# Shaping a minibinder against a SnoaL-like domain-containing protein

The target is a SnoaL-like domain-containing protein, and the sequence used here may be just one domain of it. The site consists mostly of β-strand residues, with a few more from helices and a loop.

Target sequence: MTTAQSPLTAHGQDVAVFVQHWYDILSSHEPVEDLLPYVIDDGLEMAFPERTLRGHADFREWYAAVGESFGPQSHIVEKLRTDEHDGLVDVEVTVVWTAKNLSDGGVSALRIDQTWQLVRDPADGTLRIRTYHVGDLNPA

The starting minibinder, 87 residues long: SLKELLEAFIEEKGKRMGYTPEEMKEIKKEFYKIIGKEEVKEQLKEAQKELEENKDDPVEAALIFNRYLVYFFTGPEFQEILKKVLN

Predicted structure:
Amino acid sequence: MTTAQSPLTAHGQDVAVFVQHWYDILSSHEPVEDLLPYVIDDGLEMAFPERTLRGHADFREWYAAVGESFGPQSHIVEKLRTDEHDGLVDVEVTVVWTAKNLSDGGVSALRIDQTWQLVRDPADGTLRIRTYHVGDLNPA
Amino acid sequence: SLKELLEAFIEEKGKRMGYTPEEMKEIKKEFYKIIGKEEVKEQLKEAQKELEENKDDPVEAALIFNRYLVYFFTGPEFQEILKKVLN
């Protein structure tokens, strides 16, 4: 069965494809092992409203907590700007996040501005998140 | 087509939300009522025009589509449908 492909993954550059795949995995809450290759371990800084994550151990704890807090999720990339220089990629993204809150069955919908920095491995060109800062949260 | 892409999105959202086949049938019924409204048809025409104006920049076209997807599925009409069907 053919799964519909997001326009970003069908027509985007490799950074845009990376961003889309990241959000697709988050939305489906796939096993954490599918996301660990997307983030560095030593030096990781992911700033969320509830905590800042440093390394894979923190990421695993955060990801498990997300699965306990929210059911089905959706992440739609509304804006994306990227700039690559010297093996680093600066990312500005606006994502519209919707999720079912497991505690009360309510549905959240937020427009979230984020800034990331990716590192590109010079040996094989793979991308990983080094910094990931969740900024303004607005009603969607 | 934009309509077909919106249909695919509602199917995917239904799977993620765990809707029963009966709930999905009601959601689709309301979806087709919404996209049949004249003001929505006009919005779909405007969306299609903006996508055509950007056809030579596939990444920008994808972002434009995503903005319209957000507009439709977070708008009050769709939120009311979800409340009626699932509550």

Every structure and every change in binding described here comes from prediction, not measurement. Each variant is built on the baseline, meaning the best design so far, and compared with it. Replacements are always in the binder, and target residues are labelled as such.

## Helix 4 and the target's strands

With V70F, the predicted affinity of the binder for the target falls. V70, in helix 4, rests against target I76 and V96, two hydrophobic strand residues. With phenylalanine there, the binder can no longer be placed reliably on the target. The ring is hydrophobic too, but is probably too bulky for the space, and the baseline keeps valine.

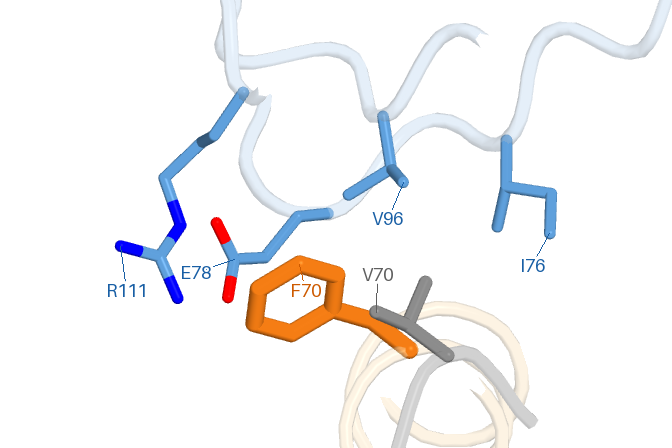
V70F near target I76, E78, V96 and R111, with the old side chain in gray, the new one in orange and target residues in blue. Each close-up shows one of several predicted models, with close polar atoms joined by dashes; the text counts only contacts that most of the models share.

A62L, applied to this binder, yields a design predicted to bind about as well as the baseline. A62, also in helix 4, has no lasting contact with the target, and leucine only grazes target Q20. The extra carbons seem to bury too little surface to matter, so the replacement is not kept.

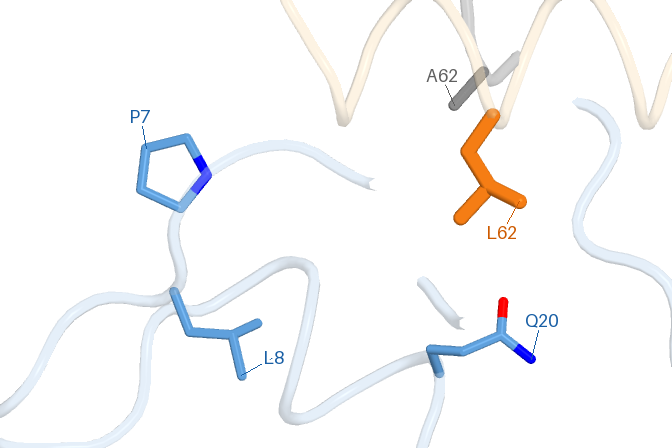
A62L with target P7, L8 and Q20.

Applied to the baseline, V70I favors binding in the prediction. Isoleucine keeps valine's contacts with target I76 and V96 and also reaches target E78, while the binder shifts its position. It is β-branched like valine but one carbon larger, which plausibly fills the space without the crowding of a ring. This variant becomes the baseline.

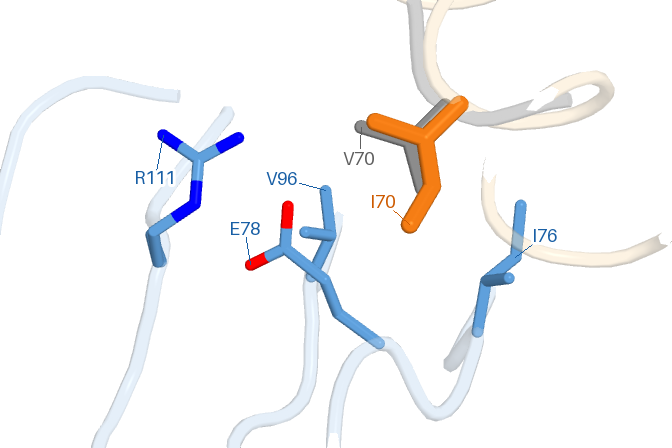
V70I with target I76, E78, V96 and R111.

With I70W, the computed affinity falls sharply. The packing of I70 against target I76, E78 and V96 gives way to a complex with no dependable arrangement. Together with the phenylalanine result, this suggests that the position has room for a branched aliphatic side chain but not an aromatic one. I70 stays.

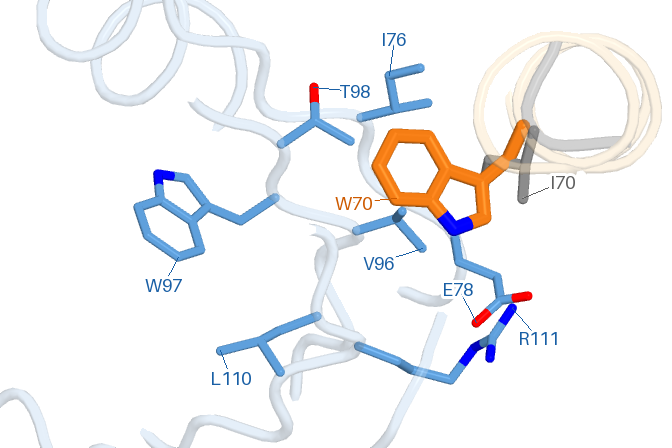
I70W, laid onto the earlier design's pose, among target residues including I76, E78, V96 and T98.

I70W+N87R yields a binder predicted to be far looser. In the baseline, I70 sits against the strands and N87, at the binder's C-terminus, brushes target K100; in the variant, neither new side chain can be located with confidence. Tryptophan alone already causes a large predicted loss, so the pair shows only that arginine does not rescue it. Both are discarded.

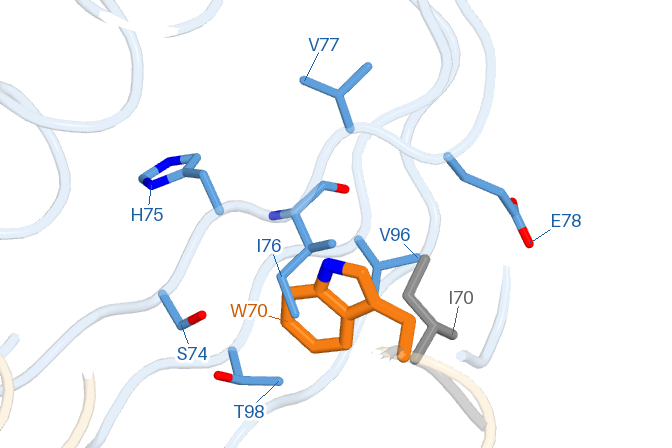
I70W from I70W+N87R, laid onto the earlier design's pose, with target S74 through E78, V96 and T98.

Applied to the baseline, L63Y strongly disfavors modelled binding. L63, in helix 4, lies against target V77, K79 and L80, whereas the tyrosine variant has no well-defined binding mode. A longer, rigid side chain with a polar tip may not fit where the helix runs close to the strand. Leucine is retained.

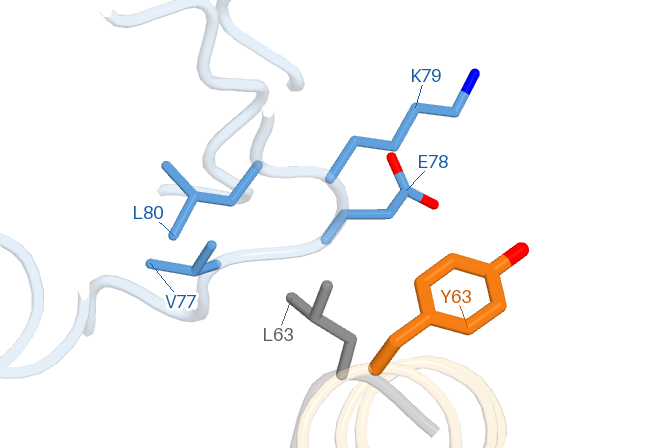
L63Y, laid onto the earlier design's pose, with target V77, E78, K79 and L80.

## Helix 1, helix 4 and the C-terminal tail

With K13R+I70V, the predicted affinity drops. K13, in helix 1, has no steady partner, while arginine forms a hydrogen bond to target T98. Valine keeps target I76 and V96 but loses target E78, and the binder moves. Undoing V70I is a likely cause, although K13R is not tested alone. A new hydrogen bond does not guarantee a net gain, and the baseline stands.

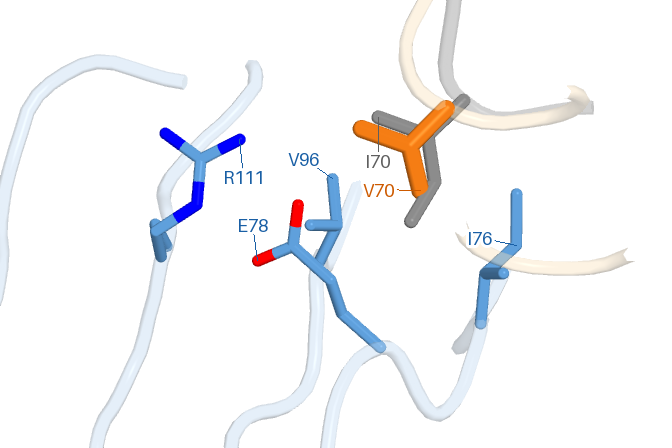
I70V from K13R+I70V, with target I76, E78, V96 and R111.

M17F yields a binder computed to be roughly equivalent to the baseline. M17, in helix 1, contacts target P72 and Q73. Phenylalanine keeps only the proline contact, and elsewhere binder L63 loses touch with target K79. Aromatic rings often sit well against proline, which may offset those losses. Methionine remains.

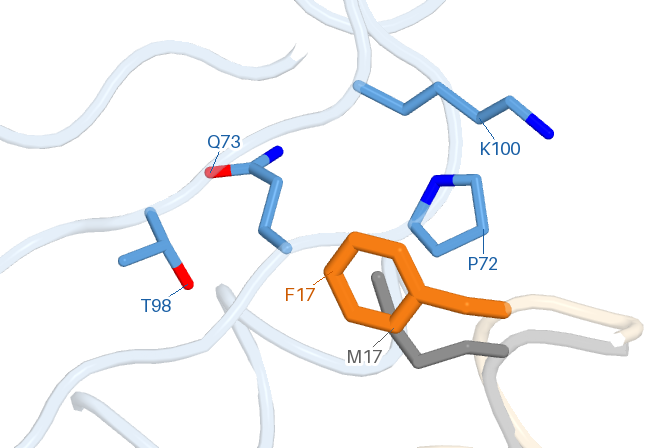
M17F, with the old binder laid onto the new pose, beside target P72, Q73, T98 and K100.

Applied to the baseline, M17F+L44V is predicted to disfavor binding. Beforehand, M17 meets target P72 and Q73, and L44, in helix 3, has no consistent target contact; afterwards, the binder's placement is uncertain. Since M17F alone is neutral, suspicion falls on L44V or the combination. Valine is smaller and less suited to helices than leucine, so it may disturb the binder's own fold. Neither is kept.

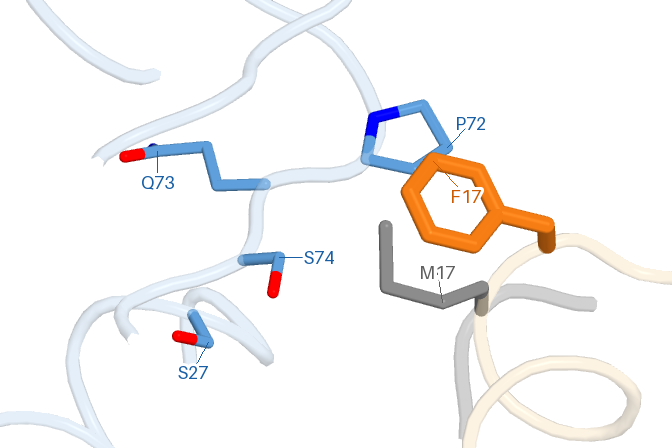
M17F from M17F+L44V, with target S27, P72, Q73 and S74.

With R16T+N66L, the expected affinity falls steeply. R16, in helix 1, lies against target D24 and forms a salt bridge with it. N66, in helix 4, contacts target I76 and hydrogen-bonds to the backbone of target V77. The variant has no trustworthy docked position. Threonine cannot supply the charge and leucine's side chain cannot supply the hydrogen bond, so either could be responsible. Both are dropped.

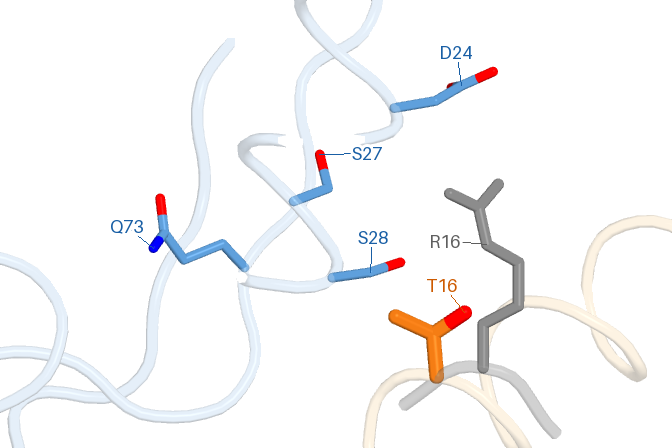
R16T from R16T+N66L, laid onto the earlier design's pose, with target D24, S27, S28 and Q73.

R16S+N87W, applied to this binder, yields a design on a par with the baseline in predicted binding. The salt bridge to target D24 and the light touch of N87 on target K100 both disappear, the binder shifts, and neither new residue finds a regular partner. The pair is not adopted, but it suggests that the salt bridge is dispensable. That points toward N66L as the trouble in the previous variant, without proving it.

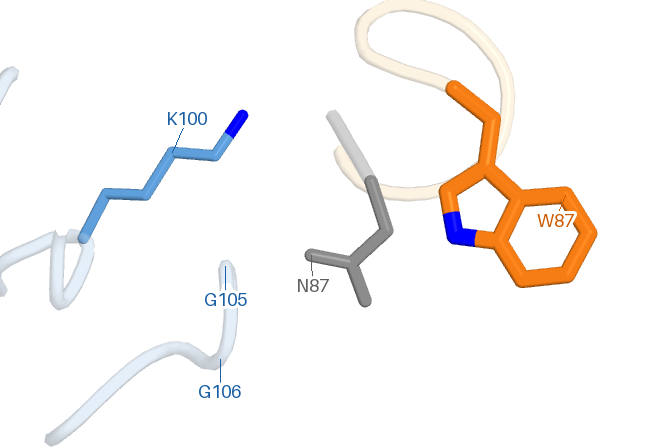
N87W from R16S+N87W, with target K100, G105 and G106.

Applied to the baseline, K13Q+L86K favors computed binding. Neither original residue engages the target steadily. Now Q13 skims target Q73 and S74, K86 in the tail just reaches target K100, and the binder settles differently. Such faint contacts, one of them between like charges, do not explain the gain, and neither replacement can take the credit alone. Both enter the baseline.

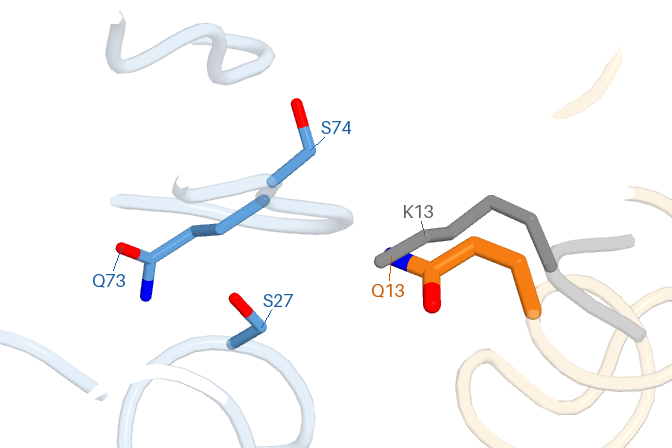
K13Q from K13Q+L86K, with target S27, Q73 and S74.

With M17F on this new baseline, the predicted affinity stays about where it was. This time phenylalanine contacts both target P72 and Q73, just as methionine does. Neutral results in two backgrounds suggest that this patch accepts either a flexible or an aromatic hydrophobic side chain. M17 is left in place.

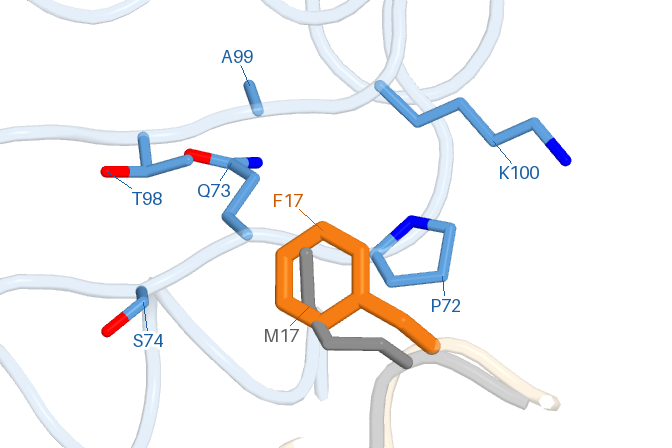
M17F, with the old binder laid onto the new pose, near target P72, Q73, S74, T98, A99 and K100.

## The end of helix 4 and the adjoining loop

G75S yields a binder predicted to be much tighter. Neither glycine nor serine at this loop position holds a contact with the target. The changes appear elsewhere: binder M17 gains target S27 and S28, and binder F73 gains target S74. Serine allows fewer backbone conformations than glycine, so it may steady the link between helices 4 and 5 and help position other residues. G75S is carried forward.

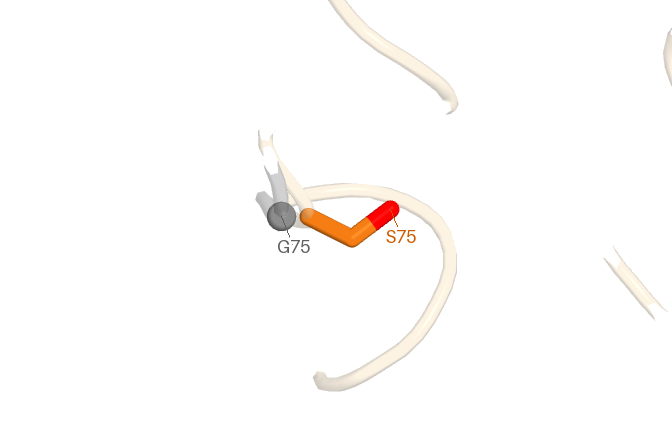
G75S, with no target residue close enough to be drawn.

Applied to the baseline, T74Q strongly disfavors predicted binding. T74, at the end of helix 4, only lightly touches target V96, T98 and A140. Glutamine presses more closely on target V96 and A140, and binder R16 picks up target S28. However, binder F9 loses target I76, and M17 loses target S27 and S28. The longer side chain may gain local contact at the expense of the wider fit. Threonine stays.

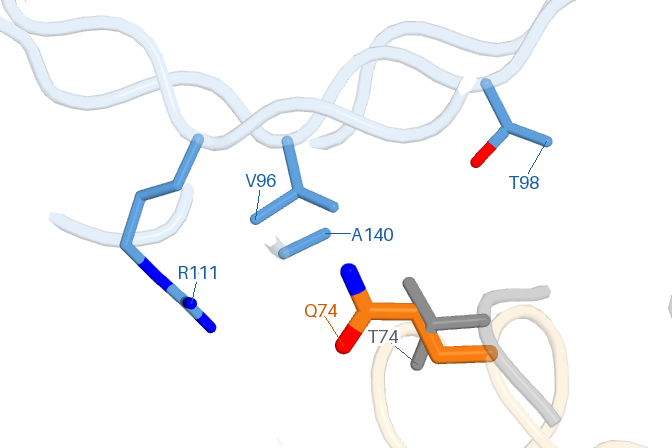
T74Q with target V96, T98, R111 and A140.

With L69A, the modelled affinity falls a long way. L69, in helix 4, leans on target I76, which alanine does not reach. The binder shifts, bringing R16 onto target S27, M17 onto target Q73 and T74 onto target A140, while M17 leaves target S27 and S28 and binder Y19 leaves target P72. The new contacts apparently cannot make up for the lost hydrophobic packing, and L69 is retained.

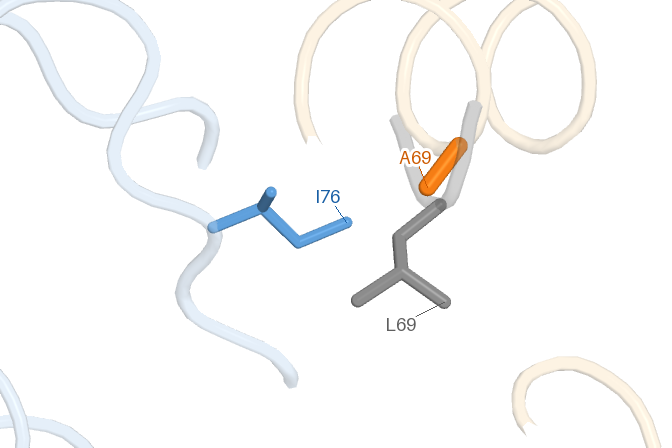
L69A with target I76.

## Helix 1 and the tail

R16I+V85Y, applied to this binder, yields a tighter binder in the prediction. In the current baseline, R16 forms its salt bridge with target E30; isoleucine gives that up and rests against target D24. In the tail, Y85 loses valine's contact with target P72 but keeps the backbone hydrogen bond to target K100.

Elsewhere, binder Q13 gains a hydrogen bond to target S74, M17 trades target S27 and S28 for target Q73 and S74, and binder F9 loses target I76. Helix 1 may sit better against the strand as a result, though the effects of the two replacements cannot be separated. Both are kept.

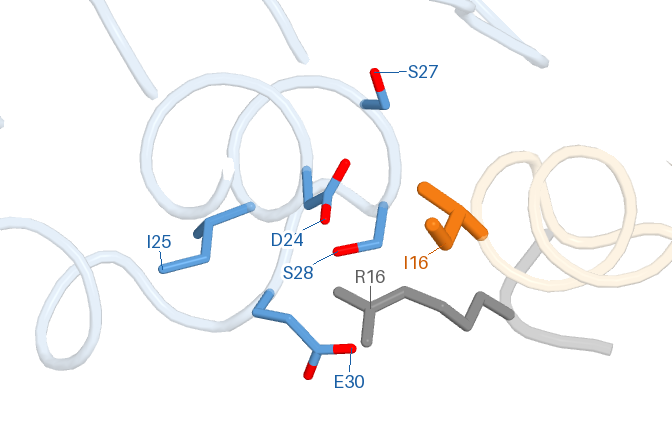
R16I from R16I+V85Y, with target D24, I25, S27, S28 and E30.

## The interface as a whole

The best design carries K13Q+R16I+V70I+G75S+V85Y+L86K. It is predicted to bind far better than the starting design, and its interface is modelled with confidence.

Final sequence: SLKELLEAFIEEQGKIMGYTPEEMKEIKKEFYKIIGKEEVKEQLKEAQKELEENKDDPVEAALIFNRYLIYFFTSPEFQEILKKYKN

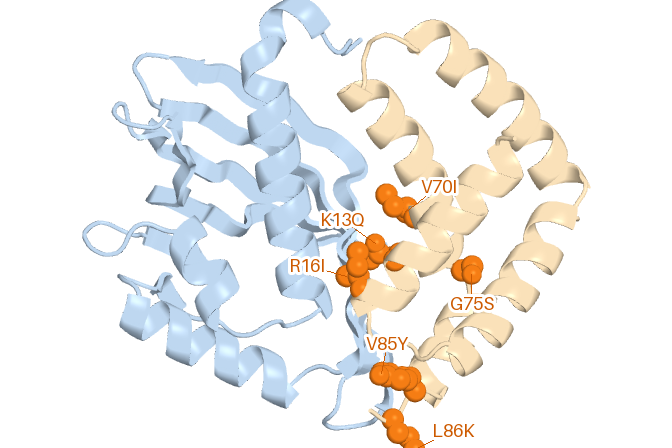
The whole final complex, with the target in pale blue, the binder in pale orange and the side chains that differ from the start as orange spheres.

The predictions favor a binder that gathers side chains around target I76, as binder Q13, N66, L69, I70 and F73 do. Along helix 4, they favor medium-sized aliphatic residues: leucine at 63 against target V77, leucine at 69, and isoleucine at 70 spanning target I76, E78 and V96. Asparagine at 66 adds a hydrogen bond to the backbone of target V77 and appears worth preserving, though it is only changed as part of a pair.

Helix 1 and the C-terminal region complete the interface. Binder Q13 offers a neutral polar group to target S74, while M17 and the nearby Y19 cover target P72; phenylalanine serves about equally well at 17, and position 16 does not seem to need a charge. In helix 5, hydrophobic L82 meets target P72, T98, A99, K100 and V107, and the backbones of binder K83 and Y85 hydrogen-bond to target K100, although positions 19, 82 and 83 are untested. At 75, the predictions strongly prefer serine to glycine, even without a direct contact.

What the predictions disfavor is mostly a poor fit along helix 4: phenylalanine or tryptophan at 70, tyrosine at 63, glutamine in place of the compact threonine at 74, or alanine at 69. Against these strands, a side chain of matching size and shape is expected to do better than one that is simply larger.